User: The target is a LOB domain-containing protein from Brassica: MEALGTDTKHGRCCVCMVKNKICTRKCEFAAYFPNEMQGDYEAGTKLFGTPNIIRMMKLAPHEQKHLLASSILKEGAAWIRGGYGVI

The starting minibinder is: SLSLLLIIFKILPASKKGASKFLKAMYPGMSPDRFVAVMIHELAKIKRESPKVYEKIKKRLLEVLANLTDPKGIEIRRKVIKRIEELEKASQ

Modelled complex:
């Protein structure tokens, strides 16, 4: 066990919080979905769901992960506002 | 922010197989209607910004969807084609 609880000053990242897992310094999602983004992340999960978000993030090249994460959150927010007006 | 389809097809260095893998990562746990809504929303955004880029992304998306052989994928392809026709009619 590498760490107990969280290694961050701001709590578990959004992915670890949803999965109820320890968020370590090696967490691959903390930089993209930090604890402060809980509201935006929740919107993203309403559209994509955490399993899909994880799969998408793992497939993106490292340099593009911030762009992808931002786009996921913004599409989730748009979905919450009105489901793109079609659903 | 950038459209998810632009990220997938223009920014990520994706082969045809890589783009298919990425789209398939998106639709487990999504209903066909929700997946189609995302794709059409993204296409509409691109169409407003650049008709030339829209045509390239549309062609690429349809090529990737054509490789889907499971029942859910076939339904998604059929619905995307229908919704694209509607989108293009609305812009007349």
């Amino acid at each position: 066990m590498e760490a107990l609880g969280t290694d961050t000053k701001h709590g578990r990242c959004c992915v670890c919080m949803v999965k109820n897992k320890i968020c370590t310094r090696k967490c691959e999602f903390a930089a993209y979905f930090p604890n402060e983004m809980q509201g935006d992340y929740e919107a993203g999960t309403k559209l994509f769901g955490t399993p899909n978000i994880i799969r998408m993030m793992k497939l993106a090249p490292h340099e593009q992960k911030h762009l992808l994460a931002s786009s996921i959150l913004k599409e989730g927010a748009a979905w919450i506002r009105g489901g793109y007006g079609v659903i | 922010s950038l459209s998810l389809l632009l990220i997938i097809f223009k920014i990520l260095p994706a082969s045809k197989k890589g783009a298919s893998k990425f789209l398939k990562a998106m639709y487990p746990g999504m209903s066909p209607d929700r997946f189609v809504a995302v794709m059409i929303h993204e296409l509409a955004k691109i169409k407003r910004e650049s008709p030339k880029v829209y045509e390239k992304i549309k062609k690429r998306l349809l090529e990737v969807l054509a490789n889907l052989t499971d029942p859910k994928g076939i339904e998604i392809r059929r619905k995307v084609i229908k919704r694209i026709e509607e989108l293009e009619k609305a812009s007349q």

Where do they meet?

Reply: On a mostly helical target surface, including hydrophobic Leu47, Phe48, Met56, Leu59, Leu67, Leu68, Trp79 and Tyr84 and polar Asn52, Arg55, Gln64 and Glu75. All structures and binding effects here are computed, not measured. Each mutant is built on the best design so far, the incumbent, and compared with it.

User: Binder Met26 touches target Met56 and Asn52, and binder Pro28 touches Arg55. Does the M26F, P28A mutant hold on more tightly?

Reply: Seemingly not; its predicted grip stays similar, so the incumbent remains. Phe26 keeps Met56 but loses a backbone hydrogen bond to Asn52, and Ala28 hardly reaches Arg55. Those losses appear tolerable.

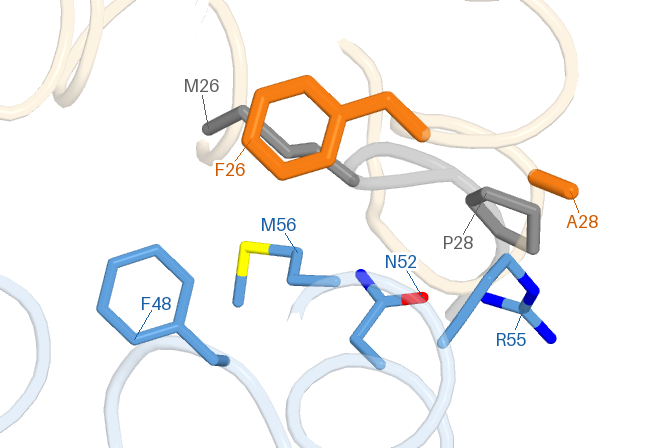
M26F and P28A near target Asn52, Arg55 and Met56, with old side chains gray, new ones orange and target residues blue. Each close-up shows one of several predicted models, with close polar atoms joined by dashes; the discussion ignores those that don't recur across predictions.

User: Ile11, in the binder's first helix, rests on target Gln64. Is binding diminished by I11M?

Reply: No, the prediction improves, making this the incumbent. Met11 also reaches target Ala60 and Pro61, probably because it is longer and more flexible.

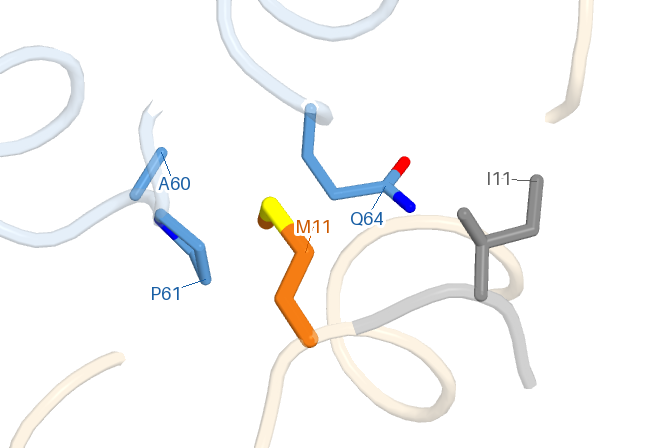
I11M by target Ala60, Pro61 and Gln64, with the old binder overlaid on the new pose.

User: In the binder's third helix, Ala37 and Val38 touch target Tyr84, and Val38 also meets Leu47. What would you expect from A37G with V38Y?

Reply: Expect much weaker binding, with no reliable pose. Glycine may loosen the helix, or tyrosine may crowd the interface.

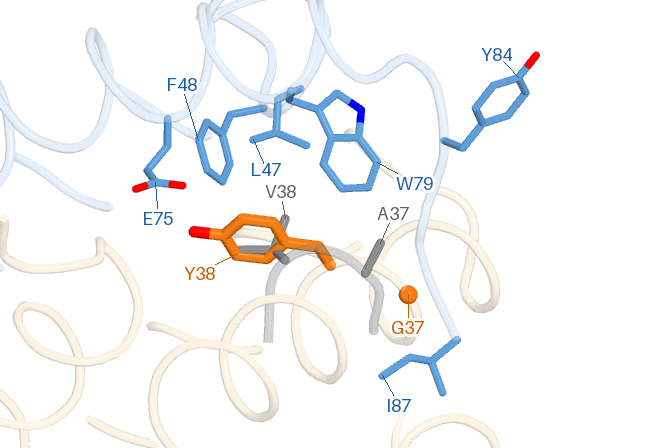
A37G and V38Y near target Leu47, Trp79 and Tyr84.

User: Binder Leu4 lies against target Phe48 and Ser71. What follows from L4T plus V38M?

Reply: Decline, predicted to be steep, leaving the placement uncertain. Threonine offers less hydrophobic surface, though Met38 could also be responsible.

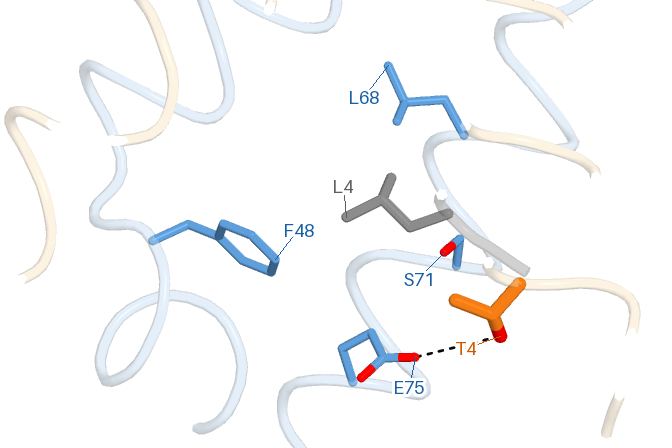
L4T near target Phe48, Leu68 and Ser71.

User: Binder Ile7 touches target Leu67 and Leu68. Would L4F with I7V hurt the grip?

Reply: No, it should improve, and this mutant takes over. Phe4 adds target Met56, Leu68 and Ile72, while Val7 keeps both leucines. The ring plausibly fills a hydrophobic hollow, although Val7 may contribute. Binder Lys45 loses its salt bridge to Glu75.

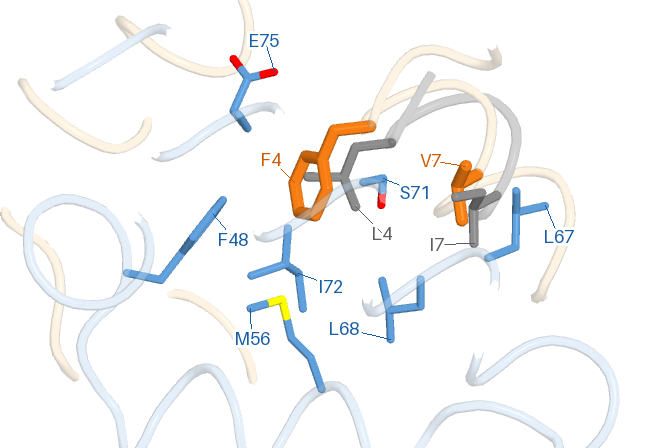
L4F and I7V among target Phe48, Met56, Leu67, Leu68 and Ile72.

User: Binder Leu2 grazes target Leu67 and Ser71, and binder Ile8 grazes Leu68. Does L2D with I8L hold on more tightly?

Reply: Seemingly not; the computed grip is similar and the incumbent stays. Asp2 only brushes Ser71 and Leu8 makes no lasting contact, suggesting both are peripheral.

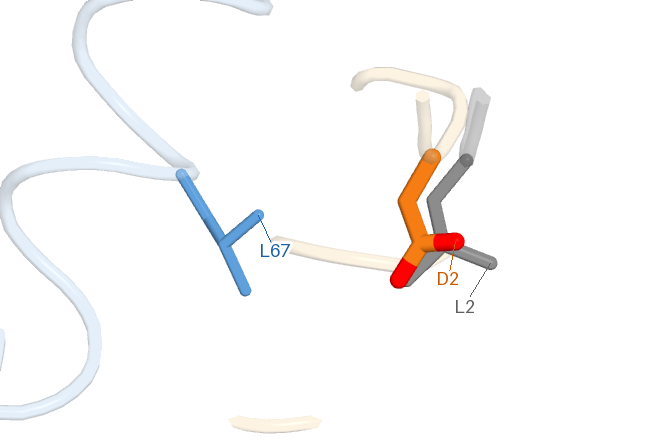
L2D near target Leu67.

User: Binder Met11 now touches target Ala60, Pro61, Gln64 and Leu68. Is binding diminished by I8W with M11Q?

Reply: Yes, sharply in the prediction, and no dependable pose emerges. Glutamine may be too polar for that patch, or tryptophan too bulky.

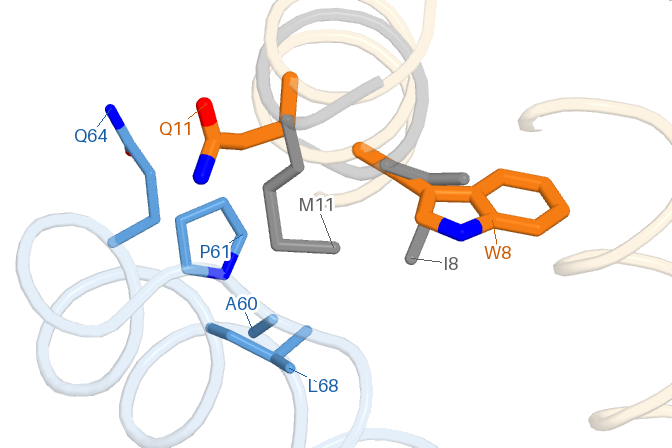
I8W and M11Q overlaid on the earlier pose, near target Ala60, Pro61, Gln64 and Leu68.

User: Phe4 sits in its hollow, and Phe22, in the binder's second helix, touches target Leu59. What about F4L with F22Y?

Reply: Expect far weaker binding. Leu4 loses target Met56, Leu68 and Ile72, while Tyr22 keeps Leu59. Reduced packing is a likely cause, but the added hydroxyl may matter too.

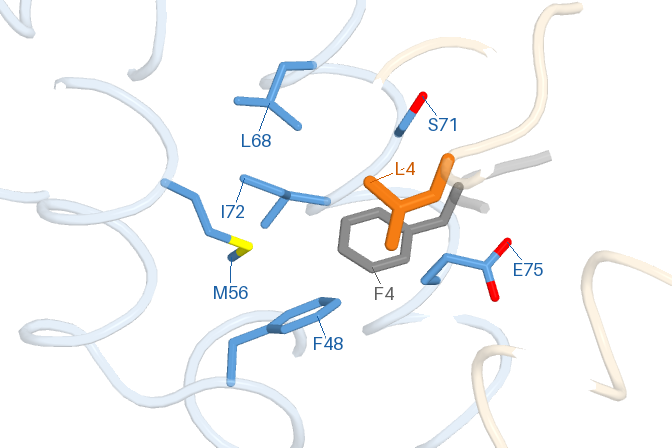
F4L among target Phe48, Met56, Leu68 and Ile72.

User: Binder Val38 touches target Leu47 and Glu75, and binder His41 touches Tyr84. A verdict on V38L with H41R?

Reply: Decline, a large predicted one. Leu38 trades Leu47 for Phe48, and Arg41 leaves Tyr84 for Ala78 and Trp79. The longer side chains may shift the helix.

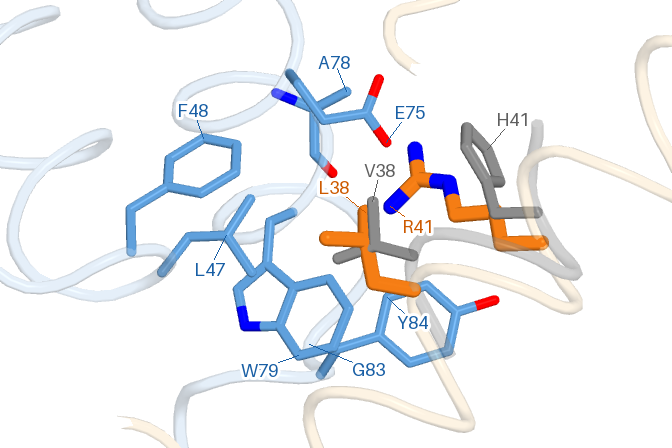
V38L and H41R near target Leu47, Phe48, Trp79 and Tyr84.

User: Gly29, in a binder loop, hydrogen-bonds through its backbone to target Asn52. Would G29Q with H41M hurt?

Reply: Yes, predicted binding weakens greatly, with no trustworthy pose. The loop may need glycine's backbone freedom, or Tyr84 may prefer histidine's ring.

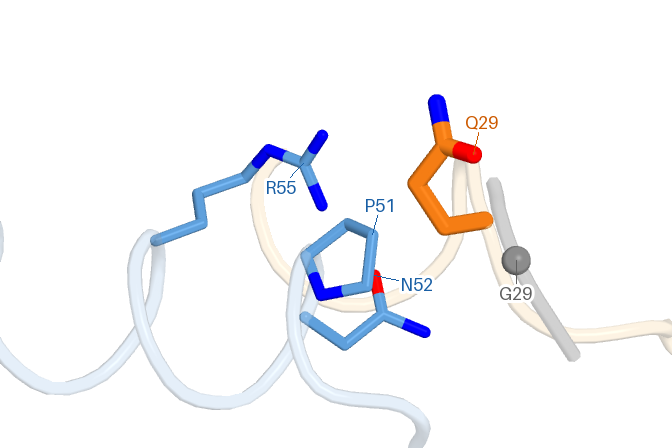
G29Q near target Pro51, Asn52 and Arg55.

User: Does A37L, enlarging the binder alanine against target Tyr84, tighten the hold?

Reply: Seemingly not; the modelled grip loosens. Leu37 adds target Trp79, but binder Val38 loses Glu75, so the extra bulk may displace its neighbor.

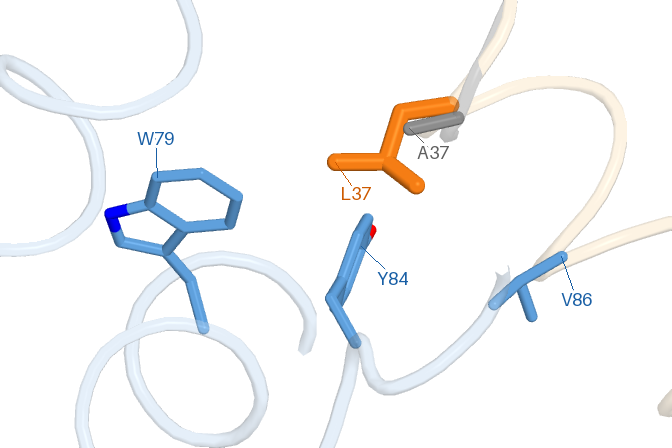
A37L near target Trp79, Tyr84 and Val86.

User: Binder Met11 still reaches target Pro61, while binder Pro28 barely meets Arg55. Is binding diminished by M11I with P28G?

Reply: No, it is predicted to be enhanced, giving a new incumbent. Ile11 loses Pro61, Gly28 brushes Asn52, and binder Lys21 and Ala25 settle on Leu59 and Arg55. Since methionine beat isoleucine earlier, glycine may be easing the second helix's end, though it is not tested alone.

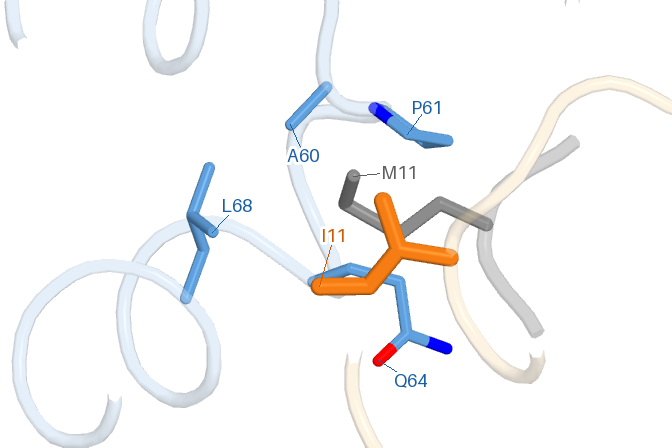
M11I near target Ala60, Pro61, Gln64 and Leu68.

User: Binder Lys16 has no steady target contact, and binder Glu42 sits by like-charged target Glu75. What would you expect from K16P with E42Q?

Reply: Expect weaker binding, likely. Gln42 hydrogen-bonds to Glu75, but binder Val38 loses that residue. Proline might disturb the second helix, masking any benefit from removing the repulsion.

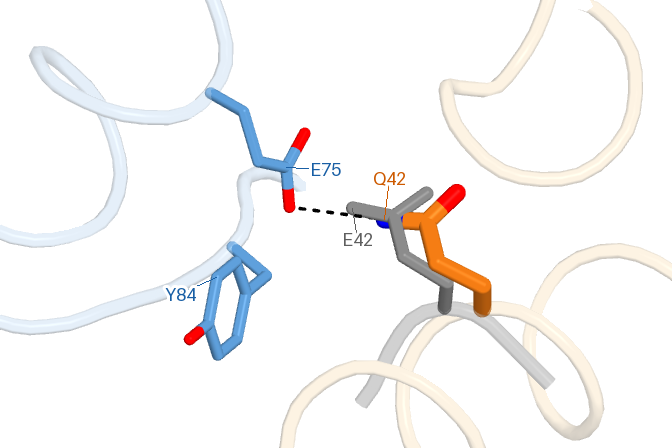
E42Q near target Glu75 and Tyr84.

User: Binder Ala14, in a loop, and Val80, in the fifth helix, have no lasting target contacts. A verdict on A14D with V80L?

Reply: Improvement, as computed, and it becomes the incumbent. Neither new residue engages the target. Binder Met26 gains Phe48, while hydrogen bonds to target Lys46, Asn52 and Lys74 disappear. The contacts do not explain the gain.

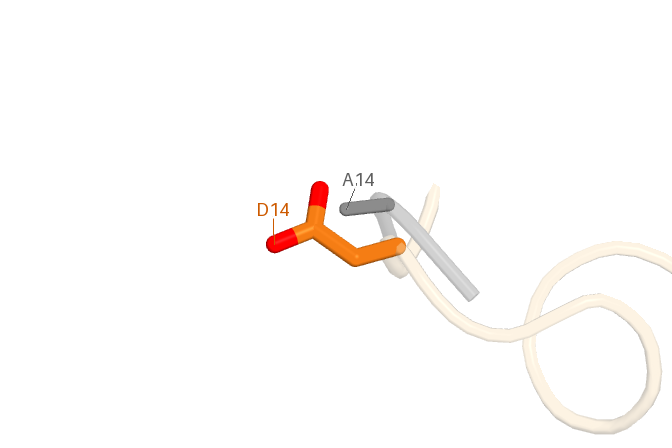
A14D, with no target residue close enough to draw.

User: Binder Ala25 touches target Arg55, and binder Arg34 lies on Leu47 and Trp79. Would A25L with R34Q hurt?

Reply: Yes, the predicted grip weakens considerably. Leu25 keeps Arg55 and adds a backbone bond to Asn52, but Gln34 loses Leu47. Arginine's long aliphatic stem may be missed, or leucine may crowd its surroundings.

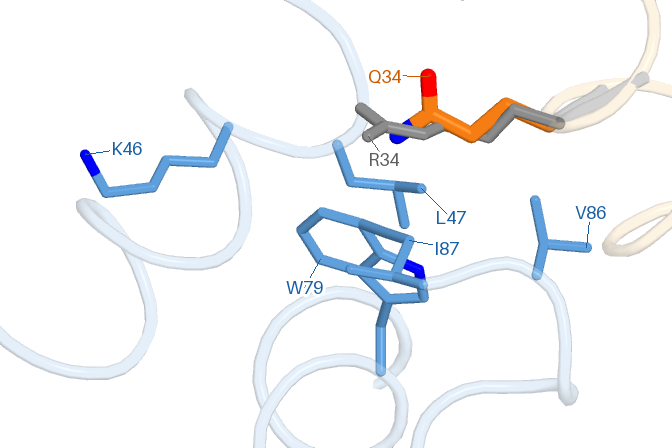
R34Q near target Lys46, Leu47 and Trp79.

User: Binder Val7 touches target Leu67 and Ser71, and His41 remains on Tyr84. Does V7T with H41N hold more tightly?

Reply: Seemingly not; it loosens in the prediction. Thr7 loses Ser71, Asn41 keeps Tyr84, and binder Val38 loses Glu75 and Trp79. These small polar side chains probably pack less well.

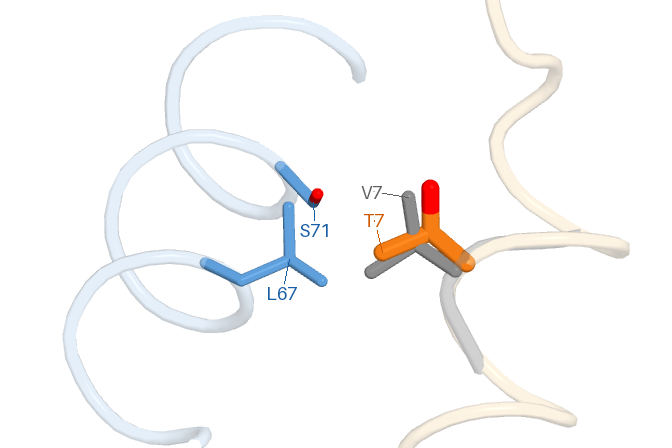
V7T near target Leu67 and Ser71.

User: Binder Gly28 skims target Asn52. Is binding diminished by G28Y together with H41L?

Reply: Yes, the computed binding is diminished. Tyr28 gains Arg55 and a backbone bond to Asn52, and Leu41 keeps Tyr84. However, binder Met26 and Met30 lose Phe48 and Leu47 respectively, which may outweigh those gains.

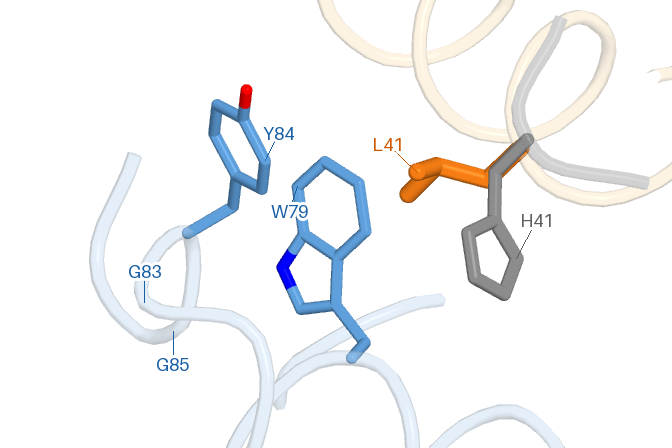
H41L near target Trp79 and Tyr84.

User: Binder Phe4 now touches target Phe48, Ser71 and Glu75. What about F4L with G28A, beside Asn52?

Reply: Expect much weaker binding. Leu4 keeps the same partners, and Ala28 grazes Asn52 and Arg55, so contacts explain little. Leucine may fill the space less completely, or alanine may stiffen the helix end.

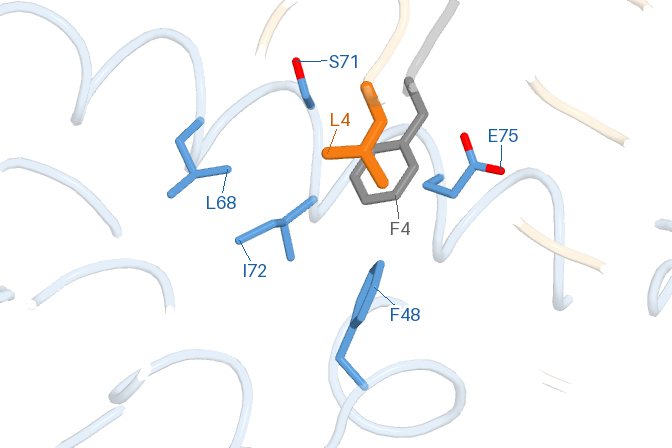
F4L near target Phe48, Ser71 and Glu75.

User: Binder Val7 rests on target Leu67 and Ser71, and binder Phe22 on Met56, Leu59 and Leu68. A verdict on V7I with F22Y?

Reply: Decline, predicted to be severe. Ile7 loses Ser71, while Tyr22 hydrogen-bonds to Met56's backbone but loses Leu68. Both Tyr22 mutants fare badly, hinting that a hydroxyl suits this greasy patch poorly, though neither isolates it.

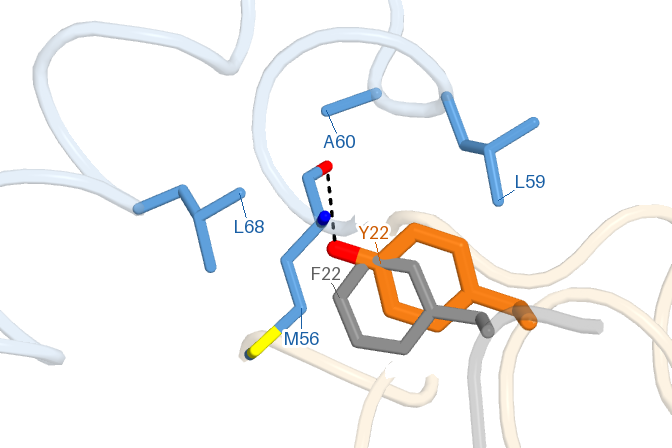
F22Y near target Met56, Leu59 and Leu68.

User: Which design is best overall, and what does this target want?

Reply: The incumbent carrying L4F, I7V, A14D, P28G and V80L, predicted to bind far better than the start, with a confidently modelled interface: SLSFLLVIFKILPDSKKGASKFLKAMYGGMSPDRFVAVMIHELAKIKRESPKVYEKIKKRLLEVLANLTDPKGIEIRRKLIKRIEELEKASQ

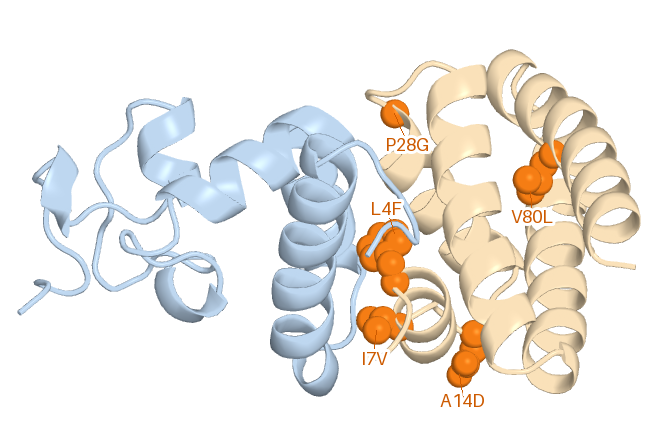
The final complex, target pale blue and binder pale orange, with changed side chains as orange spheres.

The predictions favor closely fitted hydrophobic packing. On the binder's first helix, that means aromatic Phe4 against target Phe48, compact Val7 against Leu67, and isoleucine or methionine at 11 by Gln64 and Leu68. Binder Phe22 covers target Met56, Leu59 and Leu68, with Met26 and Met30 against Phe48 and glycines at 28 and 29.

On the third helix, they favor Arg34 along target Leu47 and Trp79, small Ala37 and Val38, and His41 against Tyr84. They discourage extra bulk at 37 or 38, smaller side chains at 4, and polar groups at 7, 11 or 22, though most of this evidence comes from paired replacements. New hydrogen bonds do not rescue predicted binding where packing is lost.